Biochemist: Which surface does this nanobody cover? The target is the SmpA/OmlA domain-containing lipoprotein from Bartonella tamiae, possibly just one domain of it.

Target: MISSVLLLSNCASTNVPLSQPIQNQYVGHSIKDVELKLGIPDSISNTQDGTVYSWNRSDTRWVTLASSQKIAGTRMVNGHNVASIVNGPPIQTMQTVSCSVSVTTDKQGKVIALTQTSSGMSCSDIIYKLSQ

Starting nanobody: QVQLQESGGGSVQAGGSLRLSCVASGSISSFQYMDWYRQAPGKQRELVAGIFSDGKTYYGDFVKGRFTISRDNAKNTVYLQMDSLKPEDTAVYYCAAFRRVAGSGGTRYWGHGTQVTVSS

Predicted starting complex, target first:
């Protein structure tokens, strides 16, 4: 039964703790210390035991993917053209890359932990502001 | 729905003083904290000062002791006393308040802003 819970946890977003010097600077202090560095959070989410404040960056980039679409075509079999189903041409699509820094507090706004989650994009700009 | 109304802005010469007020439509003791922000043209809105429900205060580094935030719960009002004003303090000043709503997202409310202009 414990294995099932771990599998669900592995399907959730992966949060990586920010560096220990940053944890030491902010943990136990007011969320205002973070807001002074980062400004207005992009989102705020309450939990039963506290609050999560998030600052986000995102961008897009083009990627080329093989088409999964099948289209009518022909191919040579024994010197004759026969009807066949072939793959469509490659497609280009926009892919989102993102970075989020999250700060978890208790109900009174005392910082408990600072974490990051990224997908194809670094949180370095946000982390730099926190170090200043 | 909470409404915040700022007042007390205006034009002063450098070195002068202004006192901003922010009146809330409900009891300010229900907010986790109340803040003053400012935004100069072409710049991002930045935190100037904040005051928590327990009375603790916070200030942006640029304030350097020149501003004081305070509150009067009986009047549902938060104040920002601004002394030794400099031209770089010229901005629209916004009042903000945050109330934590159990079991849902927290809510931050904003006033409409009051203009502060400091001439050299």
């Amino acid at each position: 039964m414990i294995s099932s819970v771990l599998l669900l946890s592995n399907c959730a977003s992966t949060n990586v703790p920010l560096s220990q010097p940053i944890q030491n600077q902010y943990v136990g202090h007011s969320i205002k210390d973070v807001e002074l560095k980062l400004g207005i959070p992009d989102s705020i989410s309450n939990t039963q035991d506290g609050t999560v404040y998030s600052w986000n960056r995102s961008d897009t980039r083009w990627v080329t993917l093989a088409s999964s679409q099948k289209i009518a075509g022909t191919r040579m079999v024994n010197g004759h053209n026969v009807a066949s189903i072939v793959n469509g041409p490659p497609i280009q699509t926009m892919q989102t890359v993102s970075c989020s820094v999250s700060v978890t507090t208790d109900k009174q706004g005392k910082v408990i932990a600072l974490t990051q989650t990224s997908s194809g994009m670094s949180c370095s700009d946000i982390i730099y502001k926190l170090s200043q | 729905q909470v409404q915040l109304q700022e007042s007390g802005g205006g034009s002063v010469q450098a070195g002068g003083s202004l006192r901003l007020s922010c009146v809330a439509s409900g009891s300010i003791s229900s907010f986790q904290y109340m803040d003053w922000y400012r935004q100069a043209p072409g710049k991002q809105r930045e935190l100037v000062a904040g005051i928590f429900s327990d009375g603790k205060t916070y200030y942006g580094d640029f304030v350097k002791g020149r501003f004081t935030i305070s509150r009067d719960n009986a009047k549902n009002t938060v104040y920002l006393q601004m002394d030794s004003l400099k031209p770089e303090d010229t901005a629209v000043y916004y009042c903000a308040a945050f109330r934590r709503v159990a079991g849902s997202g927290g809510t931050r409310y904003w006033g409409h802003g009051t203009q502060v202009t400091v001439s050299s």

Structural biologist: It covers a helix bearing target K32, E35 and L36, a loop with I40 and P41, and the strands and turn from I44 to T51, beside K107. CDR1 and CDR2 meet the helix, the framework covers I40, and CDR3 lies along the strands. Numbering is sequential along each chain, with no antibody scheme. Every structure and outcome here is computed, and none has experimental support.

Biochemist: Do Y33S and Y58F together give the binder better affinity than the starting design?

Structural biologist: No, far poorer predicted affinity. Both binder tyrosines lie against target K32, and the variant has no reliable placement. Serine gives up a whole ring, whereas phenylalanine loses only a hydroxyl. That makes Y33S the likelier cause, but the pair doesn't separate them.

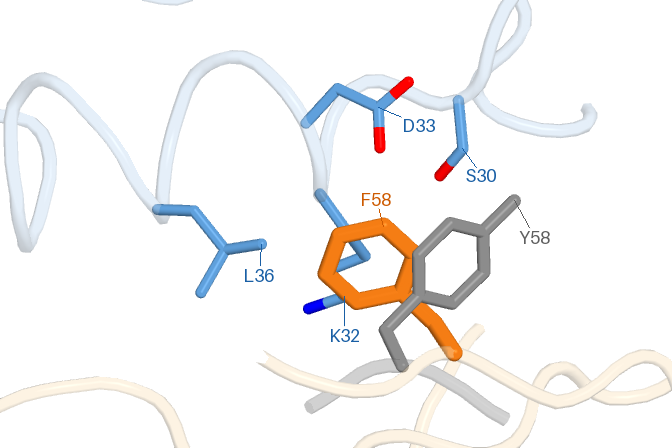
Y58F near target S30, K32, D33 and L36, with the old side chain gray, the new one orange and the target's residues blue. In every panel, a dashed line is a polar contact in that particular model; the text counts only contacts that most of the models share.

Biochemist: How does A102L, in CDR3, compare with the starting design?

Structural biologist: It is predicted to outperform it, and becomes the current lead. The alanine has no steady partner, while leucine reaches target T47 and Q48. Those residues are polar, but their methyl and methylene groups probably offer a surface for leucine to cover.

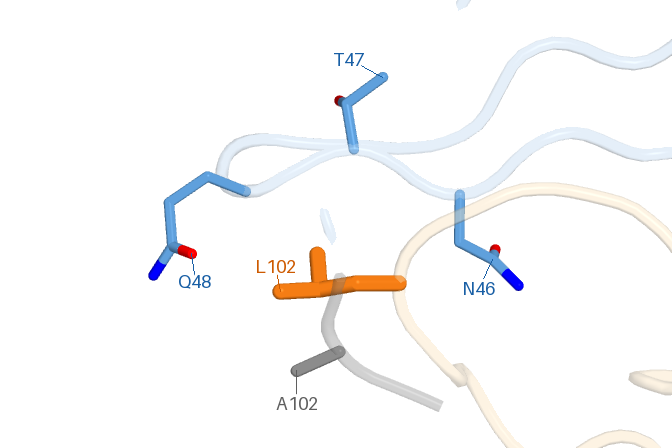
A102L beside target N46, T47 and Q48.

Biochemist: Would ordering F98V with G105N give me a better binder than I have now?

Structural biologist: No, a much worse one is expected. Binder F98 rests on target I44 and binder G105 just grazes it, but the variant finds no convincing fit. Valine may be too short, or asparagine may crowd a loop that relies on glycine's flexibility.

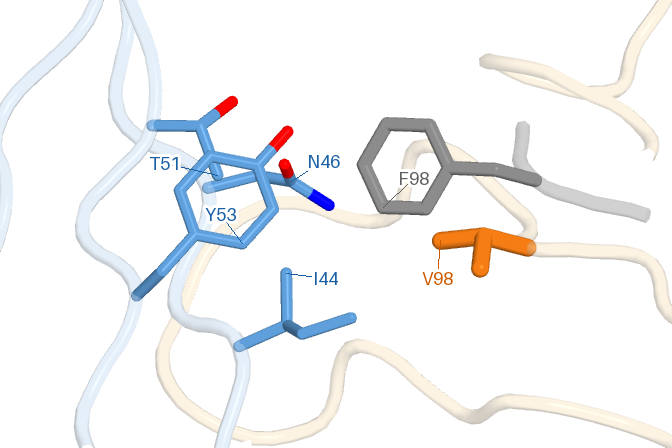
F98V with target I44, N46, T51 and Y53.

Biochemist: If we swap in R100Q, does the binder hold on any differently?

Structural biologist: Yes, in the model it loses hold badly, leaving no trustworthy complex. This CDR3 arginine lies against target N46 and K107, and hydrogen bonds to T51 and the backbone of T47 and G50. Glutamine is shorter and presumably cannot span that network.

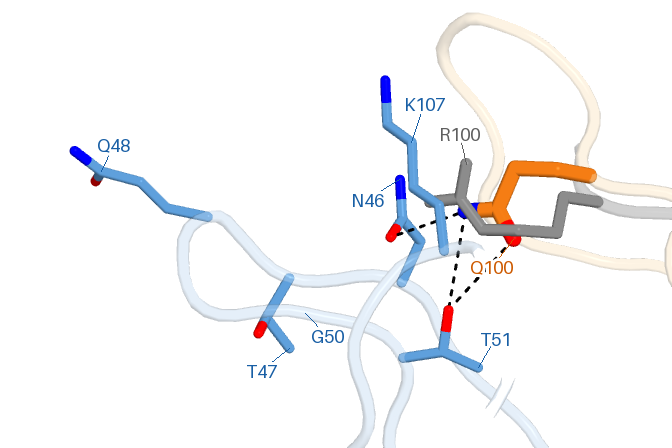
R100Q among target N46, T47, Q48, G50, T51 and K107.

Biochemist: Does R100K give better affinity than the current lead?

Structural biologist: No, the computed affinity is far poorer, and the placement is again uncertain. Lysine keeps the charge and much of the length, so I infer that the turn around target T47 and G50 favors arginine's flat, spread-out hydrogen-bond donors.

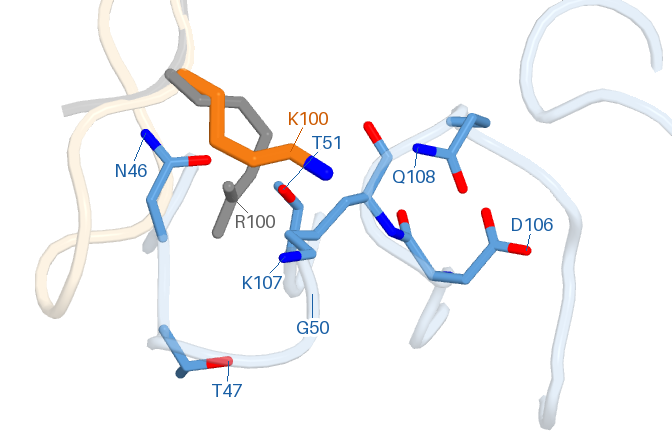
R100K laid onto the earlier design's pose, near target N46, T47, G50, T51 and K107.

Biochemist: How does L102R compare?

Structural biologist: It falls far short in the prediction. Leucine covers target T47 and Q48, whereas the arginine variant has no dependable binding arrangement. A long, charged group may be costly to shield from water where a nonpolar one fits.

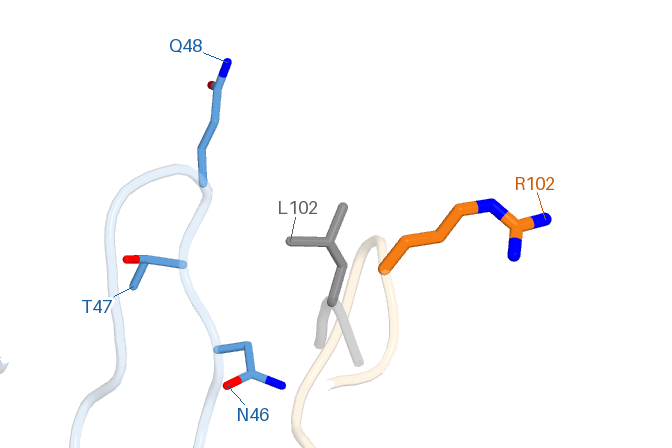
L102R beside target N46, T47 and Q48.

Biochemist: Would Y33I, F98S and L102F together make a better binder?

Structural biologist: No, a far worse predicted binder, with no credible docking. In the current lead, binder Y33 touches target K32 and hydrogen bonds to target Y53, a bond isoleucine's side chain cannot make. The other swaps remove the ring on target I44 and add bulk by T47 and Q48. Any of them could be responsible.

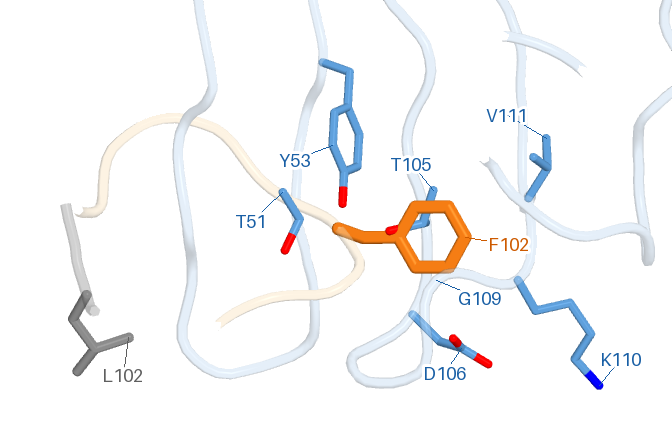
L102F laid onto the earlier design's pose, with target residues including T51, Y53, D106 and G109.

Biochemist: With F98W alone, does the hold change?

Structural biologist: Yes, the modelled hold is far weaker, and the binder no longer settles reliably. Tryptophan is still aromatic, but it is probably too broad for the space phenylalanine occupies against target I44.

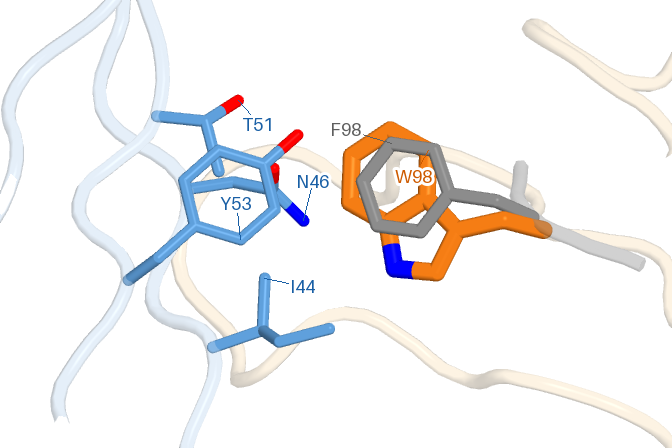
F98W with target I44, N46, T51 and Y53.

Biochemist: Do Y58W, F98M and R99K together improve affinity?

Structural biologist: Yes, predicted affinity is better, and all three go into the current lead. In CDR2, tyrosine touches target S30 and K32. Tryptophan keeps K32, takes over target L36 from binder L47, and hydrogen bonds to target D33. Methionine preserves the contact with target I44, and binder residue 99 only brushes target N46 either way. Binder Q32 also gains a hydrogen bond to the target K107 backbone. No single swap can claim the gain.

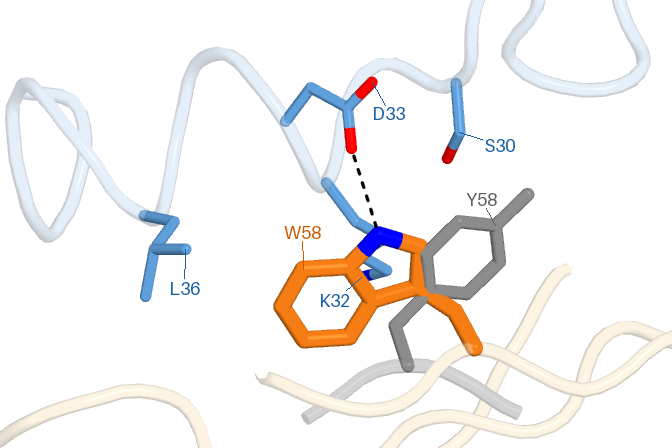
Y58W near target S30, K32, D33 and L36.

Biochemist: Where does G106L stand against that lead?

Structural biologist: Far below it, by prediction, with no well-defined complex. This CDR3 glycine has no steady target contact, so lost contacts don't explain the result. The loop may need a backbone bend there, or lack room for leucine.

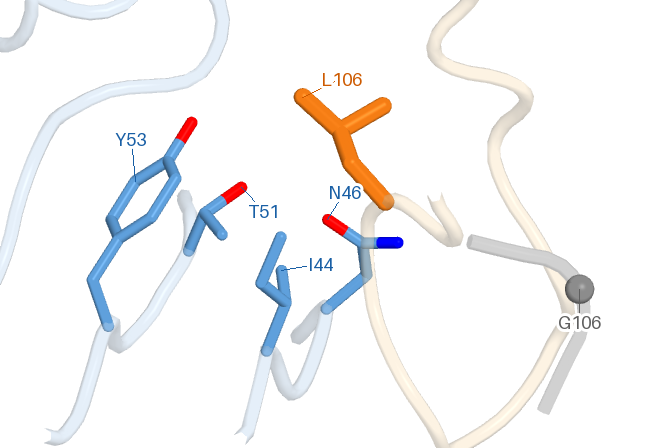
G106L laid onto the earlier design's pose, with target I44, N46, T51 and Y53.

Biochemist: Would ordering W58Y get me a better binder?

Structural biologist: No, an equivalent one is expected, so the current lead keeps tryptophan. Tyrosine gives up target D33 and L36, keeps K32 and regains S30, while binder L47 shifts from target K32 back to L36. Either ring seems to serve, which suggests that tryptophan contributes little to the three-swap gain.

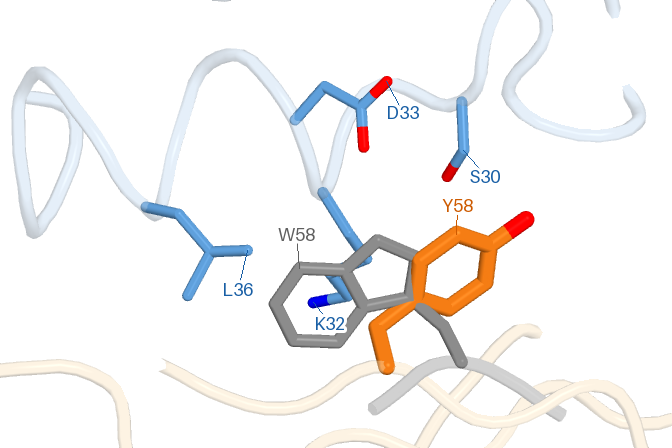
W58Y near target S30, K32, D33 and L36.

Biochemist: If we swap in D35G, is the hold any different?

Structural biologist: Yes, it is predicted to weaken drastically, with no secure placement. Binder D35, in CDR1, forms a salt bridge with target K32 while sitting near the like charge of target E35. Glycine removes both interactions, so the bridge appears to outweigh the repulsion, though glycine could also loosen the binder's own structure.

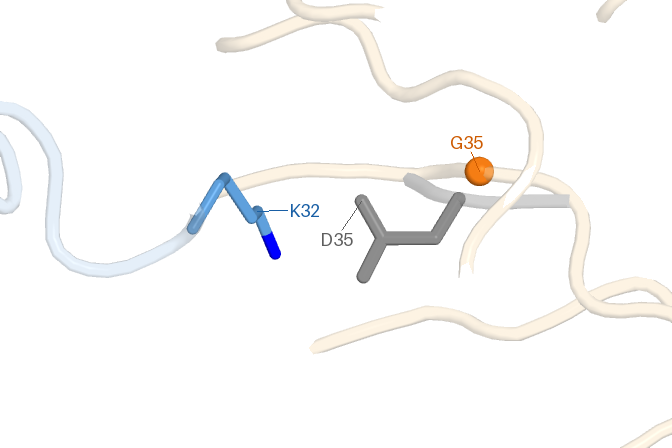
D35G laid onto the earlier design's pose, beside target K32.

Biochemist: Does F52Q with L102M give better affinity?

Structural biologist: No, poorer computed affinity. Binder F52, in CDR2, leans on target K32, but glutamine finds no lasting partner. At binder position 102, leucine in this lead touches target T47, and methionine touches both T47 and Q48. Binder Y33 trades its bond to target Y53 for one to S30 and meets I31, while binder L47 moves from target K32 to L36. I suspect the missing ring, although neither swap is isolated.

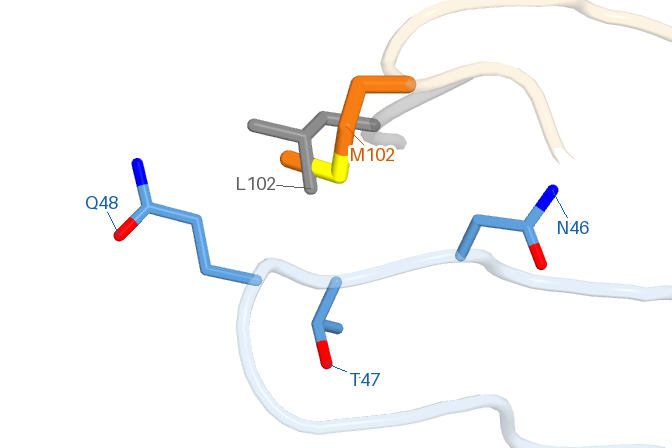
L102M beside target N46, T47 and Q48.

Biochemist: How does R100D compare with the current lead?

Structural biologist: It falls short in the model, though it still docks. Aspartate hydrogen bonds to target N46 and forms a salt bridge with K107, but loses arginine's bonds to the T47 and G50 backbone. Binder F52 picks up target I31, and binder R45 leaves target I40. The bridge may partly compensate, an option glutamine and lysine lack, although those swaps sit in an earlier lead.

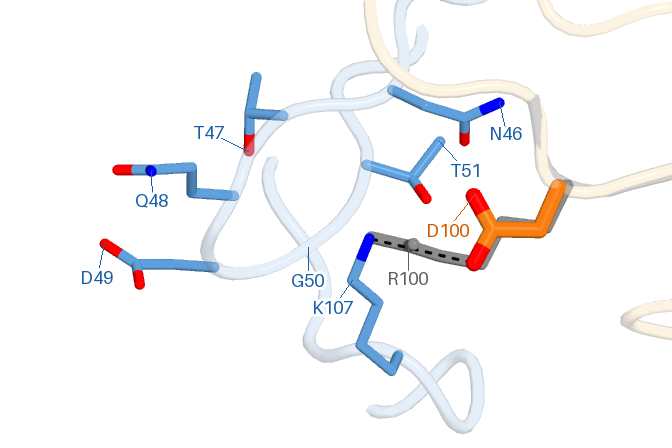
R100D among target N46, T47, Q48, D49, G50, T51 and K107.

Biochemist: Would M98S give me a better binder?

Structural biologist: No, a much worse one is predicted, without a believable fit. Methionine lies against target I44, and small, polar serine probably leaves a gap. Taken with the other swaps here, this suggests a space for a fairly long hydrophobic side chain, slimmer than tryptophan.

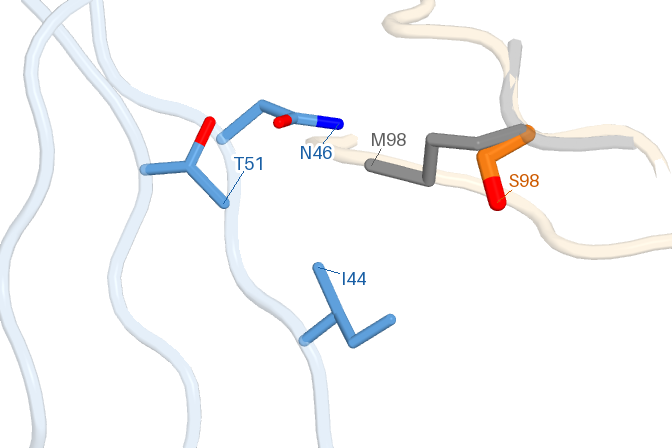
M98S laid onto the earlier design's pose, with target I44, N46 and T51.

Biochemist: With K99R and G105A, does the binder hold on any differently?

Structural biologist: Yes, it is predicted to hold on better, and both swaps are kept. Lysine only skims target N46, whereas the restored arginine hydrogen bonds to it through the binder's backbone. Binder M98 now meets N46 too. Neither glycine nor alanine at binder position 105 has a steady target contact. A subtle settling of CDR3 could explain the gain, but I can't assign it to either swap.

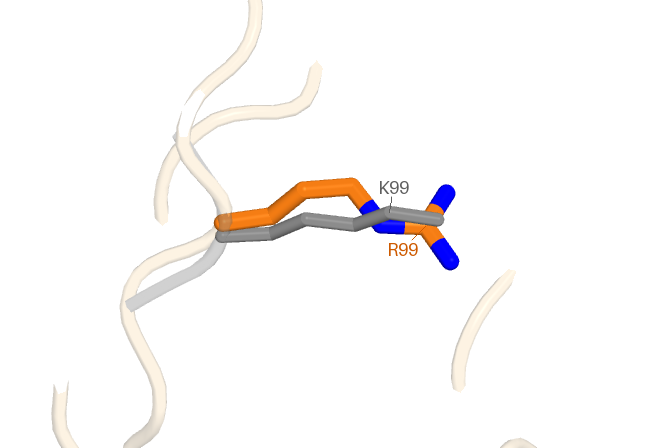
K99R, with no target residue close enough to be drawn.

Biochemist: Which design comes out best overall?

Structural biologist: That last variant, which differs from the start by Y58W, F98M, A102L and G105A. It is predicted to bind far better than the starting design, and its modelled interface is confident.

Final nanobody: QVQLQESGGGSVQAGGSLRLSCVASGSISSFQYMDWYRQAPGKQRELVAGIFSDGKTWYGDFVKGRFTISRDNAKNTVYLQMDSLKPEDTAVYYCAAMRRVLGSAGTRYWGHGTQVTVSS

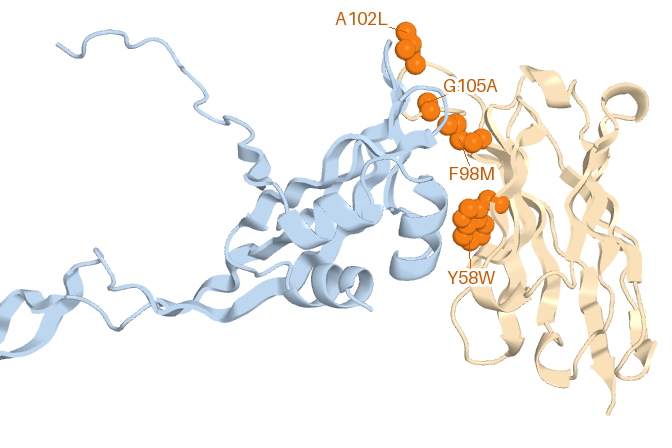
The whole final complex, with the target pale blue, the binder pale orange and side chains that differ from the start as orange spheres.

Biochemist: So what does this target want from a binder?

Structural biologist: At the helix, the predictions favor an acid and aromatic rings around target K32. Binder D35 supplies the salt bridge, and position 58 takes tyrosine or tryptophan. Binder Y33 and F52 look worth keeping, though neither is changed alone. Binder Y37, R45 and W110 cover target I40, but no swap probes them.

Along the strands, they favor a CDR3 that hydrogen bonds through its backbone to target N46, with binder R100 reaching T51 and the T47 and G50 backbone. Binder position 98 suits methionine or phenylalanine near target I44 and N46, and position 102 suits leucine against target T47 and Q48. Small residues look safest at binder position 105, and glycine at 106.

In the binder, the predictions argue against removing the acid at 35, placing serine or tryptophan at 98, putting arginine at 102 or leucine at 106, and replacing R100, even with lysine.